Researcher: The nanobody covers a patch of T-cadherin made of short strands and neighbouring loops, with many charged side chains and a proline-rich stretch at one side.

The target sequence is: SILATPILIPENQRPPFPRSVGKVIRSEGTEGAKFRLSGKGVDQDPKGIFRINEISGDVSVTRPLDREAIANYELEVEVTDLSGKIIDGPVRLDISVID

The starting nanobody is: QVQLVESGGGLAKPGGSLRLSCVATGTTGKIDAMGWYRQAPGKDRELVAEIFSSGDTIYADSVKGRFTISRDDAKNAVYLQMSDLKSEDTAVYYCNIWMGGKGYDYGSGIDYWGQGTRVTVSS

Co-folded model of the target and the binder:
């Protein structure tokens, strides 16, 4: 199973970037498997704001966030085998920009 | 084993141009995203530009219209053409790649970083 605890990020965070903001955990581990992240803020516009380390599950943000532009990101996390077949998830990962 | 080698930094005058290059070696998979970050003296590192395997690009607002990122997948290289340089562009520029993602160009992988190339813009 995948544990994707909601992440709260203050808006207008200062450097350094990229910056770790949370971690997704899989109870079975990731031996022979990879994390994948998708959604608005990742692979849908605005693209590239968030990333996940496919091995460790570490989630990072690449730039400061503007709550007036987008206050919440509703992302999905899944786990694939090395061929790309989904073997766990998807589960929701909610990221909220707070004052 | 993965190594990134930057080049093309140096001294420029305001209004001038420089072209940064970065070549990745030792890669074992597809490079999903390639990009440049910079760290100015006394400041923390910030995104400059990023280009994905799809060809999509992202630029920091401060460089839009002045910098152009491109990639050459045959060489595993990324380039940053910097034009109309300003003193605030003075920084160490770091090459970054994301690789290992399958079917996802934007959000998954492992970061690798270069050692940086210095750009100084001064009159």
């Amino acid at each position: 199973s995948i544990l994707a605890t909601p992440i709260l990020i203050p808006e207008n965070q200062r450097p350094p970037f990229p910056r770790s903001v949370g971690k997704v955990i899989r109870s079975e581990g990731t031996e022979g498997a990879k994390f994948r992240l998708s959604g608005k803020g990742v692979d849908q516009d605005p693209k590239g704001i968030f990333r996940i380390n496919e091995i460790s599950g570490d989630v990072s943000v690449t730039r400061p966030l503007d709550r007036e532009a987008i206050a919440n990101y509703e992302l999905e996390v899944e786990v694939t085998d090395l061929s790309g077949k989904i073997i766990d998830g998807p589960v929701r990962l909610d990221i909220s920009v707070i004052d | 084993q993965v190594q990134l080698v930057e080049s093309g930094g140096g001294l420029a005058k305001p209004g001038g141009s420089l072209r940064l290059s970065c070549v990745a070696t030792g890669t074992t998979g597809k490079i999903d995203a390639m990009g440049w970050y910079r760290q100015a003296p006394g400041k923390d590192r910030e995104l400059v530009a990023e280009i994905f395997s799809s060809g999509d690009t992202i630029y920091a607002d401060s460089v839009k219209g002045r910098f152009t990122i491109s990639r050459d997948d045959a060489k595993n290289a990324v380039y940053l053409q910097m034009s109309d340089l300003k003193s605030e562009d003075t920084a160490v520029y770091y090459c970054n790649i994301w690789m290992g993602g399958k079917g996802y160009d934007y959000g998954s992988g492992i970061d690798y970083w270069g050692q940086g190339t210095r750009v100084t813009v001064s009159s």

How does it sit?

Modeller: Its CDR3 runs along target I52 to E54, CDR2 faces target K47, R51 and R63, and the framework covers target P15 to P18. Numbering is sequential along each chain, not an antibody scheme. All structures and effects here are predicted, with no binding measurements behind them.

Researcher: Does the nanobody variant E50D+G109N+D111F hurt or help binding?

Modeller: It is predicted to hurt. E50 and D111 form salt bridges with target R51, and G109 makes backbone hydrogen bonds with target I52 and E54. The variant disturbs all these positions and has no reliable placement, so the starting nanobody remains the working design.

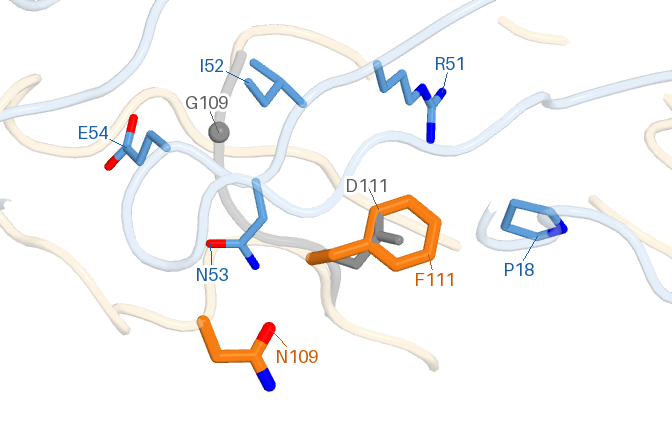
G109N and D111F are overlaid on the earlier pose near target R51 and I52, with old side chains gray, new ones orange and target residues blue. Throughout, dashed lines are the polar contacts of just the one model drawn; the description keeps to bonds found in a majority of the models.

Researcher: What does G100D+G109F do to the interaction?

Modeller: It loosens the modelled interaction, and the pose becomes uncertain. Phenylalanine may crowd the backbone pairing at 109, while aspartate at 100 could repel target E54, which G100 only grazes.

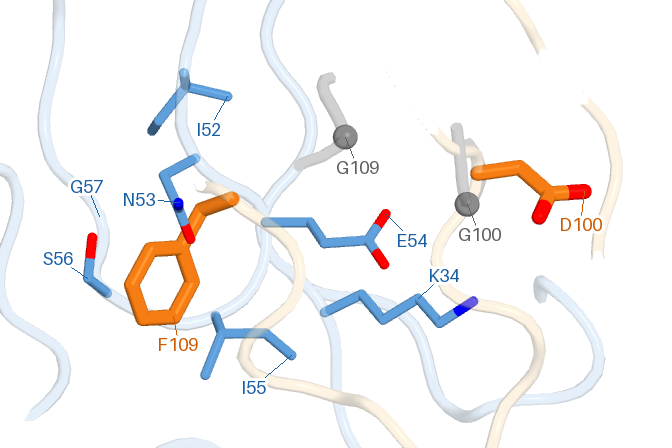
G109F and G100D are overlaid on the earlier pose near target I52 to I55.

Researcher: How does G101S+K102D rank against the working design?

Modeller: Above it in predicted binding, so both edits carry forward. S101 keeps the backbone bond to target E54 and adds a hydrogen bond to target K34. K102 merely brushes target L82 and S83, whereas D102 forms a salt bridge with target R36. An acid plausibly suits this basic corner.

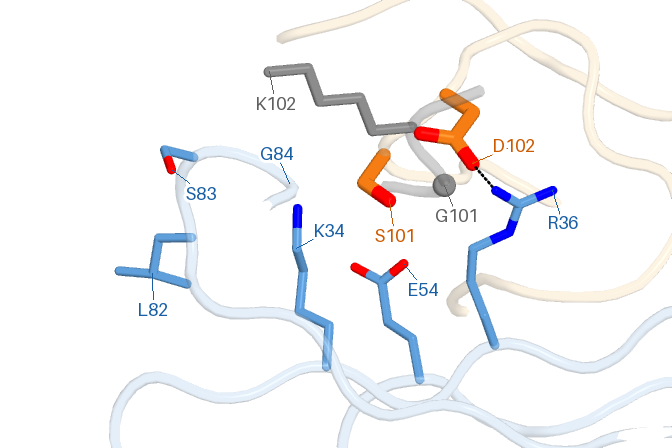
G101S and K102D appear with target K34, R36 and E54.

Researcher: In which direction does G107F+I110R push binding?

Modeller: Downward, in the prediction, with no dependable pose. G107 pairs its backbone with target I52, and I110 rests against target E54 and I55. Bulk at 107 or charge at 110 could upset that fit.

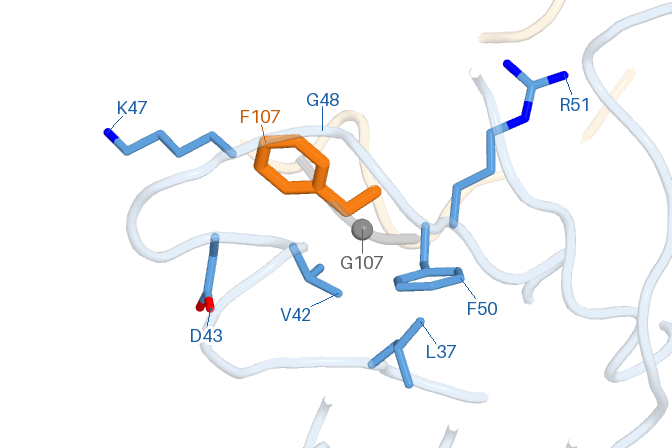
G107F appears with target L37, V42 and F50.

Researcher: Does S101N+G107Q hurt or help?

Modeller: It is expected to hurt badly, leaving the placement unresolved. S101's bonds to target K34 and E54 are at stake, but I suspect 107, where a side chain may obstruct the pairing with target I52.

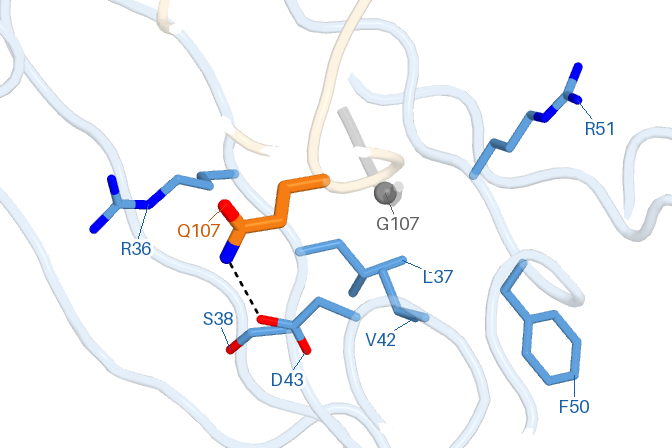
G107Q appears with target L37, V42 and F50.

Researcher: What does F52Q+I58P do to the interaction?

Modeller: Nothing notable; the predicted interaction holds, and the working design stays. Q52 largely gives up F52's packing against target G48, while P58 still leans on target R63. In CDR3, Y104 gains a hydrogen bond to target R36 as D105 loses its salt bridge there, so such shifts may cancel.

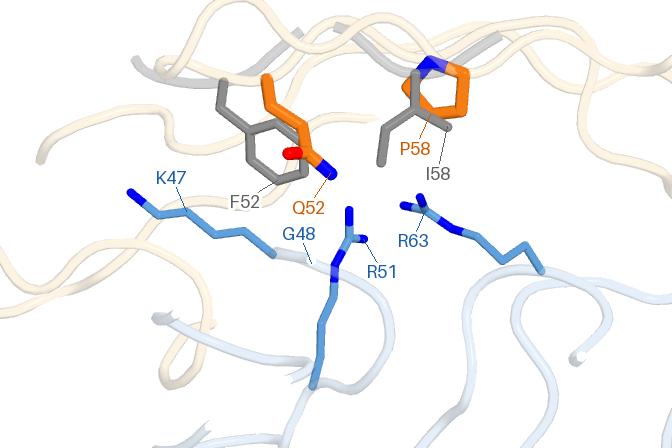
F52Q and I58P appear with target K47, G48 and R63.

Researcher: Where does G107Q+S108Y+I110Q rank?

Modeller: Far below the working design in predicted binding, with no settled pose. S108 lies against target R36 and hydrogen-bonds to the target L37 backbone. Enlarging it and G107 probably crowds the strand, and I110's hydrophobic side chain goes too.

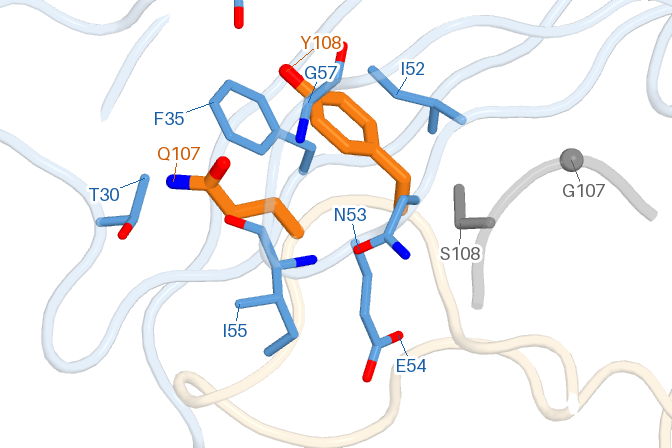
S108Y and G107Q are overlaid on the earlier pose near target F35 and I52.

Researcher: Which way does S101G+S108G+G109A push binding?

Modeller: Sharply downward, as computed, and the docking becomes unreliable. The serine hydroxyls facing target K34 and L37 disappear, and even alanine's methyl may crowd the pairing at 109.

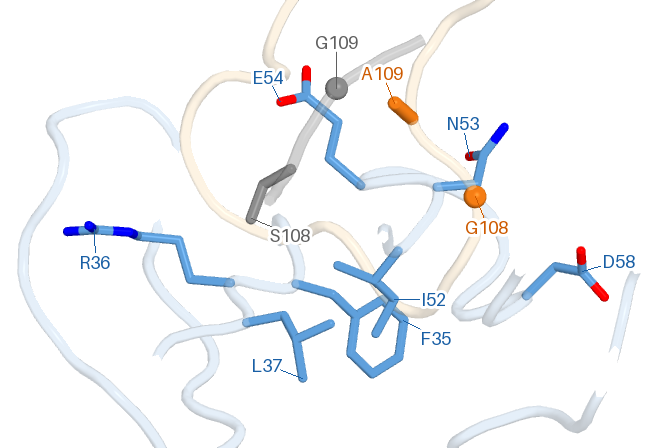
S108G and G109A are overlaid on the earlier pose near target L37, I52 and E54.

Researcher: Does F52Y+N96G+S108Y hurt or help?

Modeller: It hurts predicted binding greatly, with no trustworthy pose. F52 contacts target G48, and N96 only skims target R51. Tyrosine may not fit where S108 meets target L37, though that edit is not isolated.

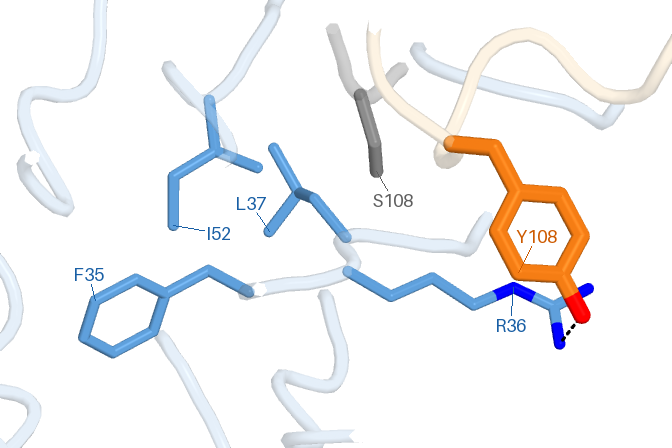
S108Y appears with target F35, R36 and L37.

Researcher: What does S54D+S101G+Y106V do to the interaction?

Modeller: It tightens the modelled interaction and becomes the working design. S54 has no lasting contact, but D54 forms a salt bridge with target K47. V106 keeps Y106's contact with target D43 and leaves that lysine, which binder D56 now lies against. The new charge pair may outweigh the hydrogen bonds lost at 101.

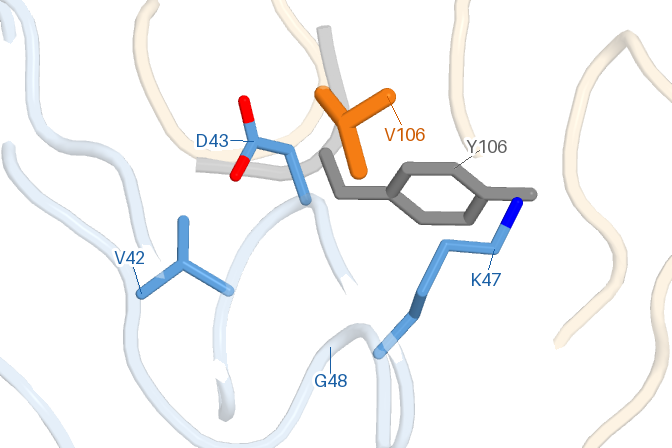
Y106V appears with target V42, D43 and K47.

Researcher: How does D56E+G101A+D105L rank?

Modeller: Level in predicted binding, so the edits are dropped. Like D56, E56 bridges to target K47 but sits near the like-charged target D45. A101 regains the backbone bond to target E54, while L105 touches target R36 without D105's salt bridge, perhaps an even trade.

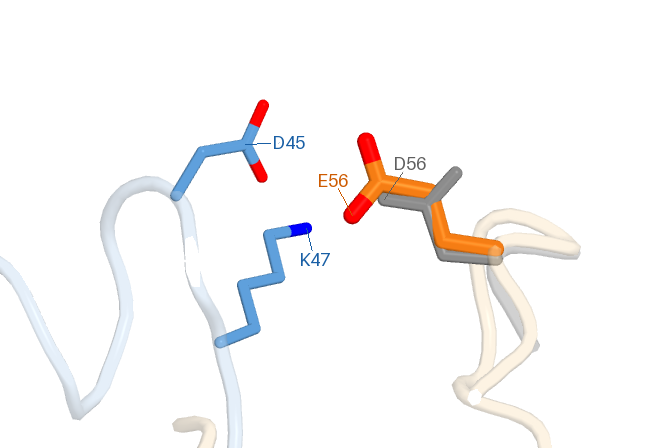
D56E appears with target D45 and K47.

Researcher: In which direction does I58D+W98F push binding?

Modeller: Strongly upward, by prediction, and both edits are kept. I58 only rests against target R63, whereas D58 pairs with its charge. The smaller F98 loses W98's contact with target I52 but stays on target R51, which now bridges to binder D111. Either edit could drive the gain.

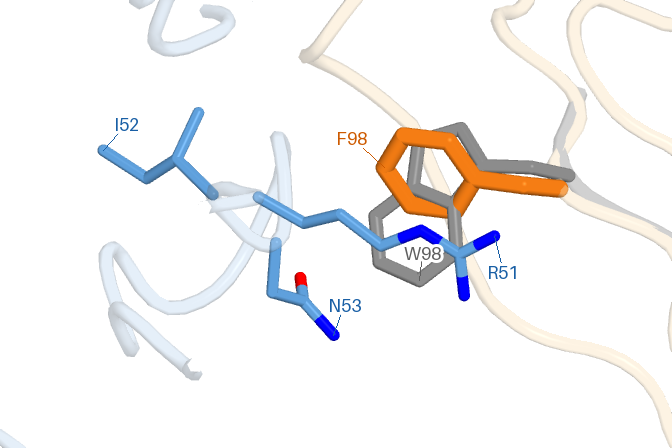
W98F appears with target R51, I52 and N53.

Researcher: Does V106Y+I110D hurt or help?

Modeller: It is predicted to hurt. Tyrosine touches target D43 just as valine does. D110 swaps packing against target I55 for a hydrogen bond to target N53, suggesting that the hydrophobic contact is worth more.

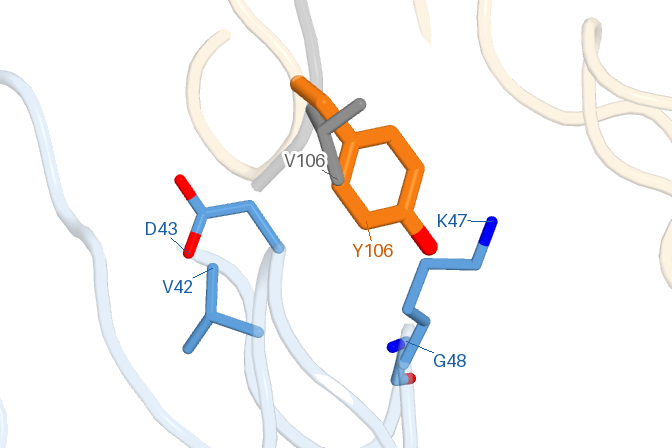
V106Y appears with target V42, D43 and K47.

Researcher: What does D54G+G109A do to the interaction?

Modeller: It loosens the computed interaction greatly, leaving the pose in doubt. The acid pairing with target K47 is removed, and alanine may again interfere with the backbone bonds to target I52 and E54.

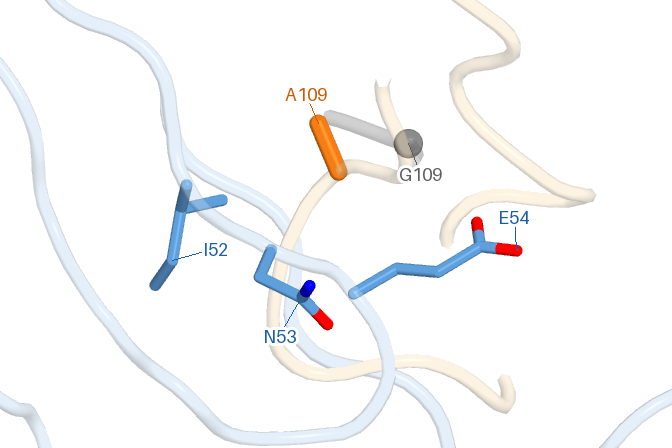
G109A is overlaid on the earlier pose beside target I52, N53 and E54.

Researcher: Where does G109A+I110R rank?

Modeller: Far below the working design in predicted binding, again without a credible placement. Arginine replaces the hydrophobic partner of target I55. Every replacement of G109 so far unsettles the pose, though always alongside other edits.

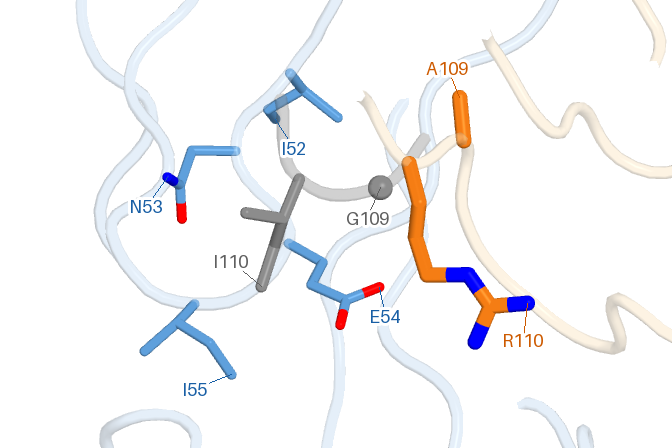
G109A and I110R appear with target I52 to I55.

Researcher: Which way does D56T+D58S+D111N push binding?

Modeller: Upward, in the prediction, so the edits are kept. T56 gives up the bridge to target K47 but removes a like charge near target D45. S58 and N111 replace salt bridges to target R63 and R51 with hydrogen bonds. Binder E50 pairs with both arginines, so further acids may be unnecessary.

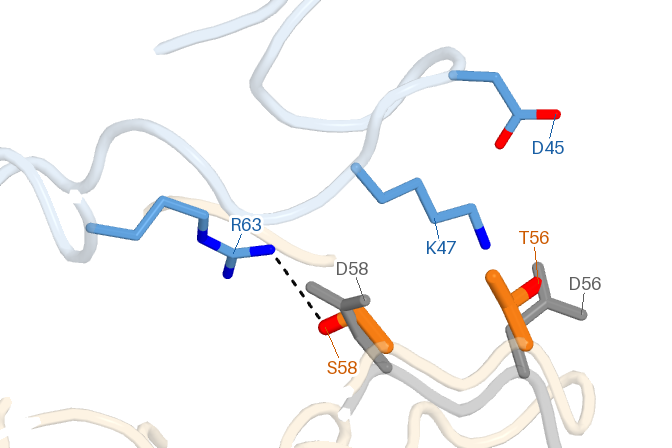
D56T and D58S appear with target D45, K47 and R63.

Researcher: Which design is best overall?

Modeller: This last one, with a confident interface and predicted binding far above the start. It carries S54D+D56T+I58S+W98F+K102D+Y106V+D111N.

Its sequence is: QVQLVESGGGLAKPGGSLRLSCVATGTTGKIDAMGWYRQAPGKDRELVAEIFSDGTTSYADSVKGRFTISRDDAKNAVYLQMSDLKSEDTAVYYCNIFMGGDGYDVGSGINYWGQGTRVTVSS

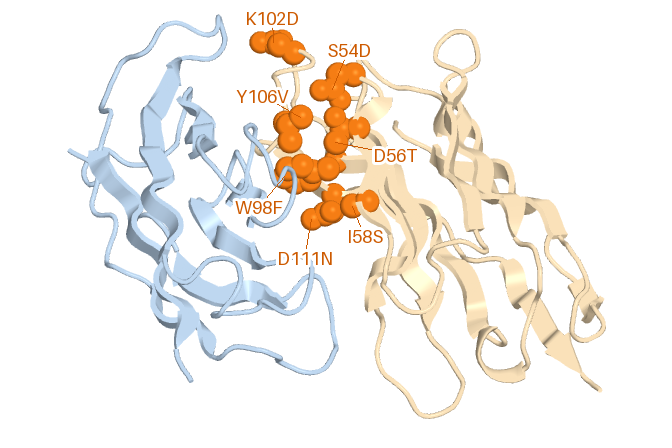
The final complex shows the target in pale blue, the binder in pale orange and the side chains changed from the start as orange spheres.

Researcher: What does this target want from a binder?

Modeller: The predictions favor a CDR3 lying close along target I52 to E54, with glycines at 107 and 109, serine at 108 and hydrophobic isoleucine at 110 against target I55. They favor well-placed acids: E50 for target R51 and R63, D54 for target K47, and D102 for target K34 or R36. Neutral polar groups at 58 and 111 suffice beside the arginines, with F98 against target R51. Framework Y37, D44, R45 and W113 cover the target's proline-rich loop throughout.

With the caution that edits always come in groups, the predictions argue against larger side chains at 107 to 109, a charge at 110 and, more tentatively, an acid next to target D45.